# Side-chain replacements in a minibinder against a probable L-asparaginase

The target is the probable L-asparaginase (ansA) of Deinococcus radiodurans.

Target sequence: MPASLPRLALIHTGGTIASRPSPDGRGLTPQTPPALPGLEGVQVSEHQPFNLPSPHVTPAHMQQLAHLIEQLAGGHDAVVVTHGTDTLEETAFFLHLCLPAGLPVVLTGSMRHAEEVSWDGPGNLLDAAQVALCPQTAGRGPLVVFGGDIFDARTVTKVHTSAVDAFGGYPGPIGRIDRTAAGPQVHYFARPEPRPTFRPVTLERRVEILYAYAGWQGEGYAGALERADGLVIAALGTGNLPPELLPLIAATDKPVVLATRTHAGPILPVYGYAGGGATLVEAGAIPASFLNAHKARLLLLVLLNLGASREDIRRVFTQGVF

Starting minibinder sequence: SKVTITLRVDSPEEARKILWEIIFLAYRYGAIVEFYIRNGKVTFWIRVNDPEEAERIAEEIKKLAEELGLKVEVEVREKE

Predicted starting complex, target first:
């Protein structure tokens, strides 16, 4: 008897890749999930835990997805997830935090729908499947594959609203898949990194995001702090805020994480003026490292639901233990 | 991973005292950490590629547990 075929779980969650124009002209509506283009010698199982546009996806949906993937792990060699692109990077990061690294999990979607000329769904889906089954992918945790690029879940982000090559991030992809006469070739530019797996039982804690801008005096801060167990602030530049925020941050025991509204780069708490990043960190603010605000929110949410102290949270963020 | 260190802690309350230190320790050595609760006990699995590093990690865990006043069970097993 031949050796058993590779077993791939294909999980559909929705998005443009699973949408088409409605017959009544009211725009894109969810439809039957896309068929996987022909993939020889692979056993494929298909699953659909939900069918949502990505703006409707919540952390509870991400946890449901994580549980399904864990259930499938014993029977499969790899997982591909189709997902809408607006929150795909958040689902990818949540899975990165909450799934063990052993089973390959690759997320993808499309910018175009099935009725558009040169639609990108089939290419992205086939690329994702071939990356997921590639031996070098094992141990890397969840990845995003889009337009032939392979992205780390910690850094990938949607950088364009409409372009087919909408995904990027700093420092960029960690690999590529290209097609040759001899078949697909997968190349990685980075080695797998060890990291912990976080397993919150519930996600009932609350984390809100505030956005800094020129002239902000802390409007909305008190209300957000009252409602939330922790805050993320998309701060200015390397992690600076207007001076009015300094005493507000100093006055709370709740974790306040500084991310940046800048496109890329880490928090560098070096400025000593009132509201400068050094003063904010001295007052107890936690630098988000290189995570953007919505990924920092997910990490903080997970840590709070695990009962982490403010000091534990600070160590995870500043030592990059994710 | 070549070696698995299994750490068992008698209760979730005791596990919370050591949880983050185990995570940070494993990270320093490049080890993978998982944990879960069964039958009222908490079990950590720490997966390490180098047996000598695994022994050092296990000794650090025992020292940390002593410093925290915790009774823990630590087991080191190599994978074939």
């Amino acid at each position: 008897m031949p050796a058993s075929l590779p077993r791939l779980a294909l999980i559909h969650t929705g998005g443009t890749i699973a949408s088409r124009p409605s017959p009544d002209g009211r725009g894109l509506t969810p439809q039957t999930p896309p068929a996987l283009p022909g993939l020889e010698g692979v056993q494929v199982s298909e699953h659909q835990p939900f069918n949502l546009p990505s703006p409707h996806v919540t952390p509870a949906h991400m946890q449901q997805l994580a549980h399904l993937i864990e259930q499938l792990a014993g029977g499969h060699d790899a997982v591909v997830v189709t997902h809408g692109t607006d929150t795909l990077e958040e689902t990818a990061f949540f899975l990165h935090l909450c799934l063990p690294a052993g089973l390959p999990v690759v997320l993808t979607g499309s910018m175009r729908h099935a009725e558009e000329v040169s639609w990108d769904g089939p290419g992205n889906l086939l690329d994702a499947a071939q990356v997921a089954l590639c031996p070098q992918t094992a141990g890397r945790g969840p990845l995003v594959v889009f337009g032939g690029d392979i992205f780390d879940a910690r850094t990938v982000t949607k950088v364009h609203t409409s372009a087919v090559d909408a995904f990027g991030g700093y420092p960029g992809p960690i690999g590529r898949i290209d097609r040759t006469a001899a078949g697909p070739q997968v190349h990685y530019f980075a080695r797998p990194e060890p990291r912990p797996t976080f397993r919150p039982v519930t996600l009932e804690r609350r984390v809100e995001i505030l956005y800094a801008y020129a002239g902000w005096q802390g409007e909305g801060y008190a209300g957000a702090l009252e409602r939330a167990d922790g805050l993320v602030i998309a701060a200015l530049g390397t992690g600076n805020l207007p001076p009015e925020l300094l005493p507000l941050i100093a006055a709370t025991d709740k974790p306040v994480v500084l991310a940046t509204r800048t496109h890329a780069g880490p928090i560098l708490p070096v400025y000593g003026y009132a509201g400068g990043g050094a003063t904010l960190v001295e007052a107890g603010a936690i630098p988000a490292s290189f995570l953007n605000a919505h990924k920092a929110r997910l990490l903080l949410l997970v840590l709070l639901n695990l009962g982490a102290s403010r000091e534990d949270i600070r160590r995870v963020f500043t030592q990059g233990v994710f | 991973s070549k070696v698995t260190i299994t750490l068992r802690v008698d209760s979730p309350e005791e596990a919370r005292k050591i949880l983050w230190e185990i995570i940070f320790l494993a990270y320093r050595y490049g080890a993978i950490v998982e944990f879960y609760i069964r039958n009222g006990k908490v079990t950590f699995w720490i997966r390490v590629n180098d047996p000598e590093e695994a022994e050092r990690i296990a000794e650090e865990i025992k020292k940390l547990a002593e410093e925290l006043g915790l009774k823990v069970e630590v087991e080191v097993r190599e994978k074939e």

All structures and changes in binding described here are computed predictions, not laboratory measurements.

## 1. W20H/I32E

The starting design, the first template, has no reliable placement on the target, so W20 in its first helix and I32 in its second strand have no assignable contacts. Given W20H/I32E, the mutant is expected to bind as poorly as the template. It too lacks a defined position and is set aside.

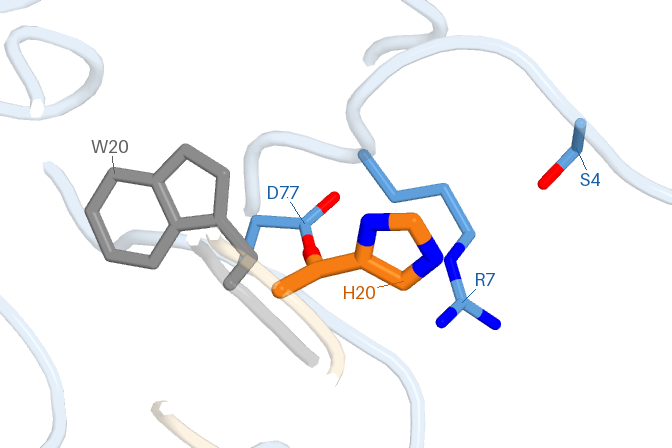
W20H near target S4, R7 and D77, with the old binder overlaid on the new pose (old side chain gray, new orange, target residues blue). Throughout, dashed lines are the polar contacts of just the one model drawn; a bond that most other predictions lack is treated as absent in the text.

## 2. W20H/F24L/V33H

The same unplaced template receives W20H/F24L in the helix and V33H in the second strand. With these replacements, the binder may well bind just as poorly as before. No convincing interface emerges, and the template stays.

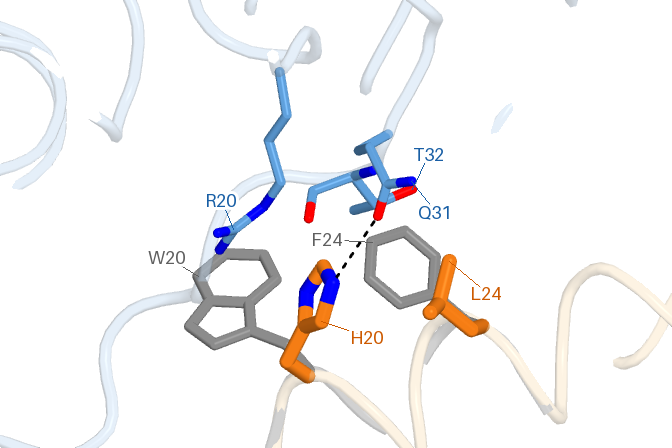
W20H/F24L near target R20, Q31 and T32, with the old binder overlaid on the new pose.

## 3. R28K/I32E/V33I/T43V

These replacements span the first helix (28), second strand (32 and 33) and third strand (43), all without established contacts. Relative to the template, predicted binding improves, and the mutant replaces it.

Binder I33 now rests on target P196 and forms a backbone-to-backbone hydrogen bond with target T197. Binder E32 grazes target A101, P194 and R195, while K28 and V43 have no lasting partners. The strand edge appears to anchor the binder, although no single replacement can be credited.

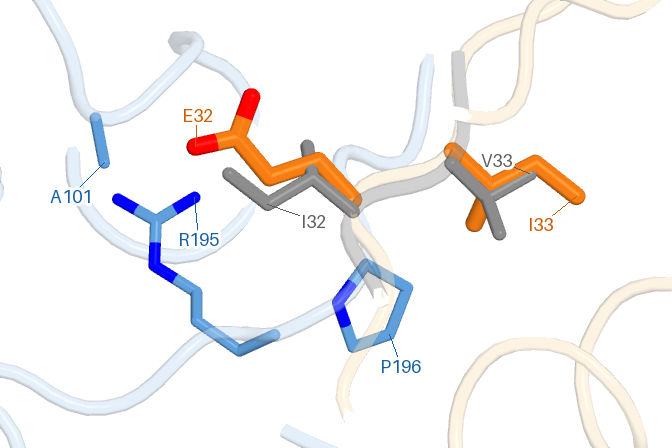
V33I/I32E with target A101, R195 and P196.

## 4. L7F/Y27W/E32Q/I33V

In the template, helix residue Y27 lies against target V321, E32 and I33 make the contacts just described, and first-strand L7 makes none. In silico, L7F/Y27W/E32Q/I33V should raise affinity greatly, and the mutant becomes the template.

Binder W27 spans target P196, G320 and V321, Q32 settles on target P194, and V33 keeps the strand contacts. Elsewhere, binder I23 meets target F198, and Y36 packs against and hydrogen-bonds to target R199. The larger indole plausibly covers more nonpolar surface, but its contribution is not isolated.

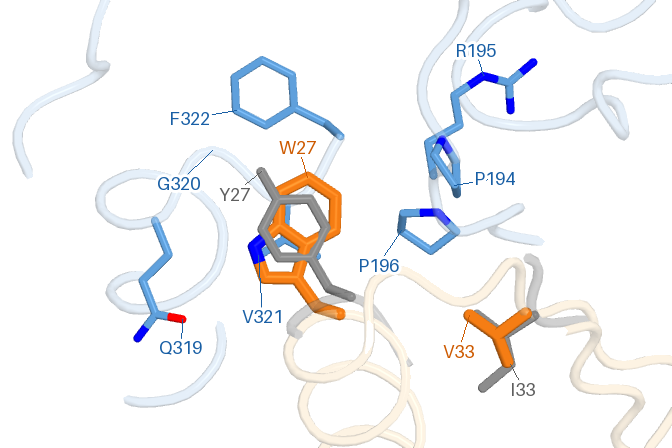
Y27W/I33V with target P194 to P196 and Q319 to F322.

## 5. Q32E/V43T/N49W

Binder Q32 touches target P194, whereas V43 and loop residue N49 have no steady target partner. Engineered into the template, Q32E/V43T/N49W is predicted to loosen binding sharply and is discarded. The binder loses its defined position. A more polar strand residue or a bulky loop residue might disturb its fold, but the three effects cannot be separated here.

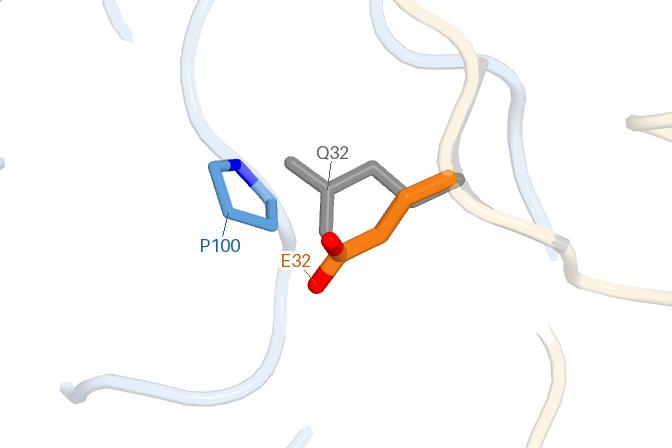
Q32E near target P100, with the old binder overlaid on the new pose.

## 6. Q32E/K71E

Glutamate replaces both Q32, which lies on target P194, and K71, a loop residue outside the interface. For the modelled complex, Q32E/K71E is roughly affinity-neutral, so the template stays. Binder E32 still lies on target P194, suggesting that V43T, N49W or both drive the previous loss.

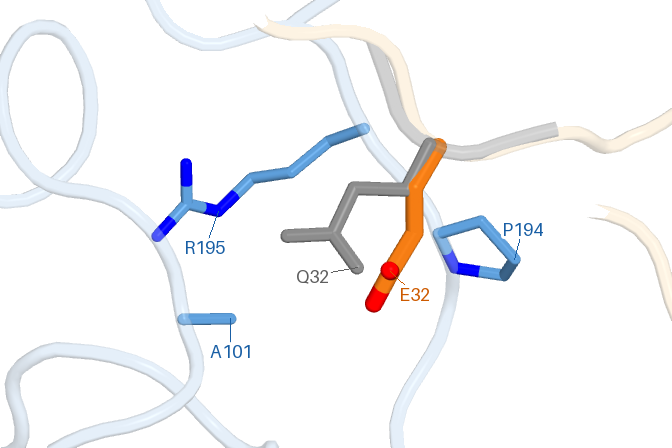
Q32E with target A101, P194 and R195.

## 7. K28R/G30N/Q32E/E34Q

In the template, K28 has no stable contact, loop residue G30 brushes target P194, Q32 packs against that proline, and second-strand E34 rests on target P100. Given K28R/G30N/Q32E/E34Q, the mutant is expected to surpass the template in binding, and it is carried forward.

Binder N30 now packs against target P194, while E32 only skims that region. Binder Q34 hydrogen-bonds to target R199, which loses its contacts with binder Y36. The new amide contacts may outweigh both this loss and the like charges of binder R28 and target R315, now close together, though the individual effects are unresolved.

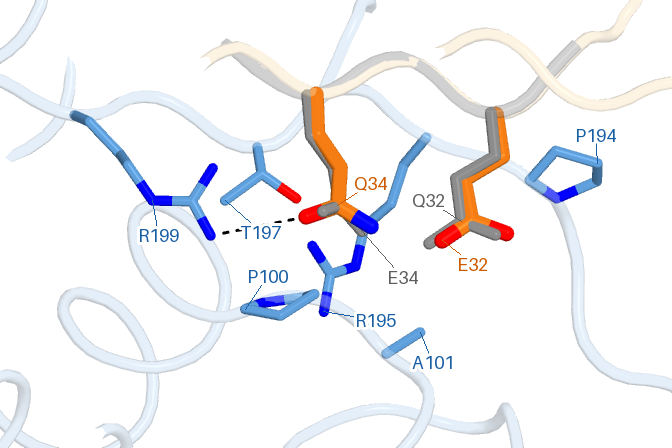
E34Q/Q32E with target P100, A101, P194, R195, T197 and R199.

## 8. R8K

Binder R8, in the first strand, makes no persistent target contact. With R8K, the binder may well bind much as before, and the template is retained. K8 keeps the charge and also stays off the target. Nearby shifts seem to matter little overall: binder Q34 and Y36 gain packing on target T197 and R199, respectively, while binder F35 loses its packing on R199.

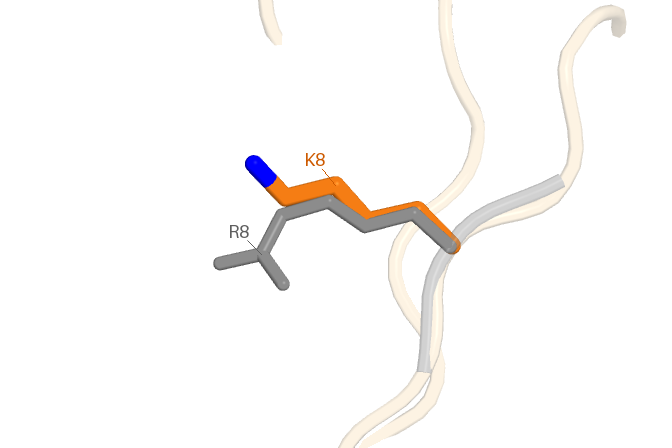
R8K, with no target residue close enough to draw.

## 9. E73T

Binder E73 occupies a loop outside the interface. Relative to the template, predicted binding remains essentially unchanged with E73T, which is not adopted. T73 finds no partner either, which probably explains the tolerance, although binder F35 again stops packing against target R199.

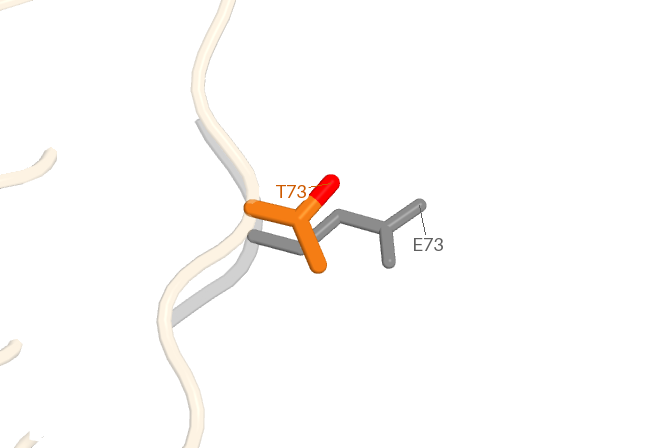
E73T, with no target residue close enough to draw.

## 10. Q34I

Isoleucine replaces binder Q34, the strand residue hydrogen-bonded to target R199. In silico, Q34I should lower affinity, so the template keeps glutamine. Binder I34 packs against target P100 and T197, while W27 and Y36 gain contact with target R195 and R199, respectively. The added packing apparently fails to compensate for a hydrogen bond that a hydrocarbon side chain cannot make.

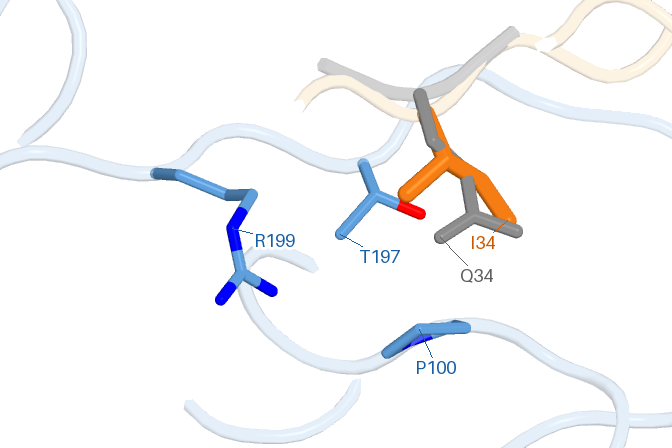
Q34I with target P100, T197 and R199.

## 11. K71E

This replacement reverses the charge of binder K71, which has no steady target contact. Engineered into the template, K71E tightens predicted binding slightly and is kept. E71 also lies outside the interface, so contacts do not explain the gain, which is not evident in the earlier Q32E/K71E mutant.

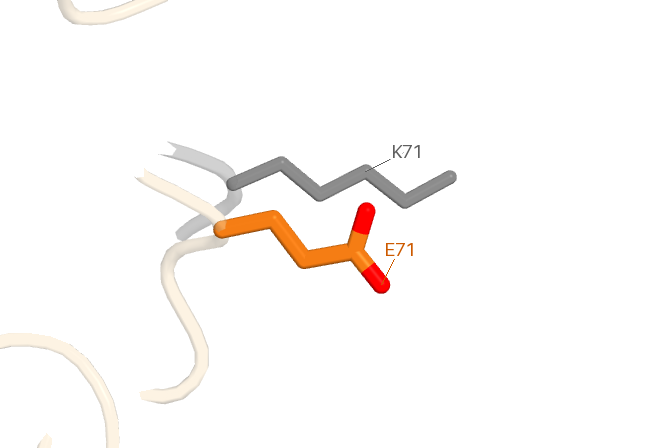
K71E, with no target residue close enough to draw.

## 12. F24I/V33T

Binder F24 sits against target D312, R315, V316 and V321, while V33 covers target P196 and pairs its backbone with target T197. For the modelled complex, F24I/V33T is a strongly affinity-reducing change and is rejected. No reliable placement survives. Isoleucine may lack the ring's reach, and threonine puts a hydroxyl beside a nonpolar proline; either or both could be responsible.

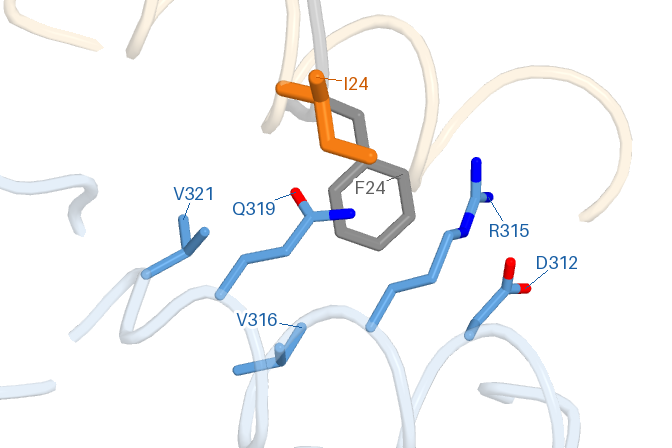
F24I with target D312, R315, V316, Q319 and V321.

## 13. W20N

Binder W20 nestles among target F198, L303, L306, A308, D312 and V316. Given W20N, the mutant is expected to fall far short of the template in binding, and tryptophan stays. The binder no longer docks in a defined way, probably because a small polar amide cannot fill this largely hydrophobic site.

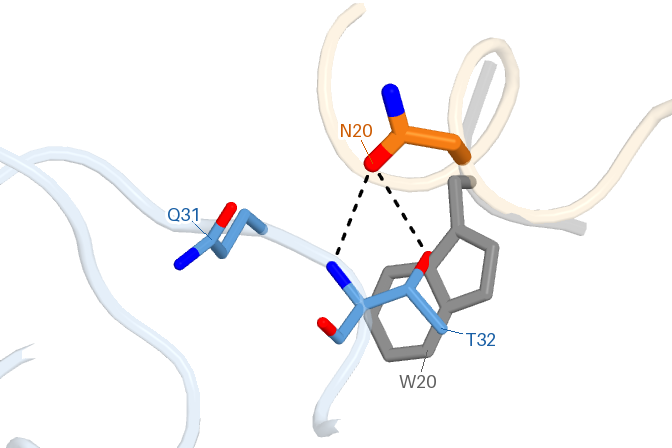
W20N near target Q31 and T32, with the old binder overlaid on the new pose.

## 14. R8K/E73T

This mutant combines replacements at binder R8 and E73, neither of which engages the target. With R8K/E73T, the binder may well bind about as before, and the template stands. Both new residues remain without target partners, consistent with their separate neutral outcomes.

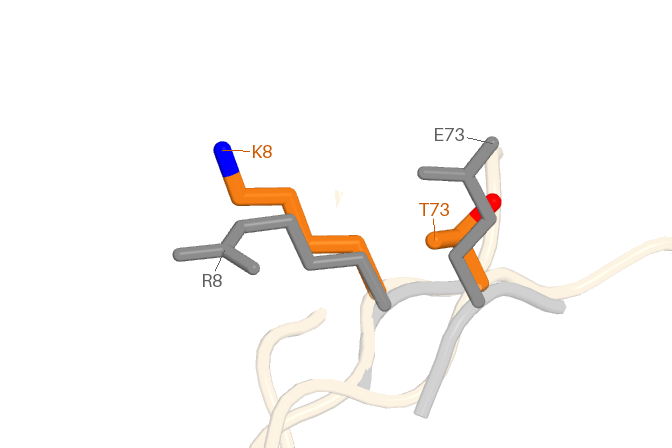
R8K/E73T, with no target residue close enough to draw.

## The resulting design and the target's preferences

The best design is mutant 11, which differs from the start by L7F/Y27W/G30N/I32E/E34Q/T43V/K71E. It is predicted to bind far better than the starting design, through an interface modelled with moderate confidence.

Final sequence: SKVTITFRVDSPEEARKILWEIIFLAWRYNAEVQFYIRNGKVVFWIRVNDPEEAERIAEEIKKLAEELGLEVEVEVREKE

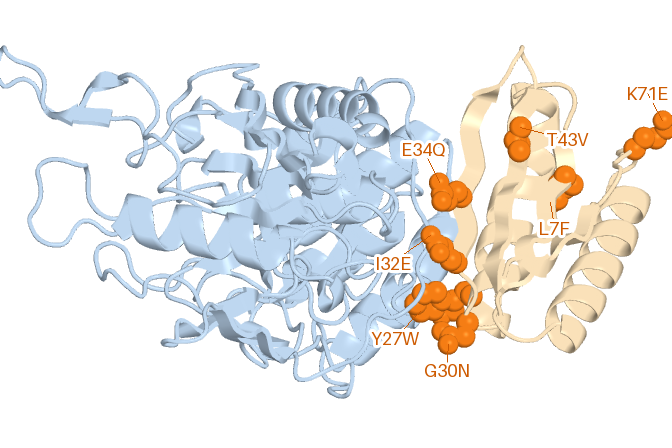
The final complex, with the target pale blue, the binder pale orange and side chains that differ from the start as orange spheres.

The predictions favor a binder helix with large hydrophobic side chains along one face. Binder W20, the best-supported anchor, occupies the site around target F198, L303, L306 and V316. Binder I23 covers target P196 and F198, F24 lies against target V316 and V321, and W27 bridges target P196, G320 and V321.

Beside this helix, they favor a strand whose backbone hydrogen-bonds to target T197 and R199. It carries valine or isoleucine at position 33 against target P196, glutamine at 34 to bond with target R199, and phenylalanine at 35 against target F198 and L306. Near target P194, binder N30 adds packing, and position 32 accepts glutamate or glutamine. The roles of binder I23 and F35 rest on modelled contacts alone.

The predictions disfavor a small polar residue at binder position 20, a nonpolar one at 34, and the combinations F24I/V33T and Q32E/V43T/N49W. The replacements tried at positions 8, 71 and 73, outside the interface, have little or no predicted effect.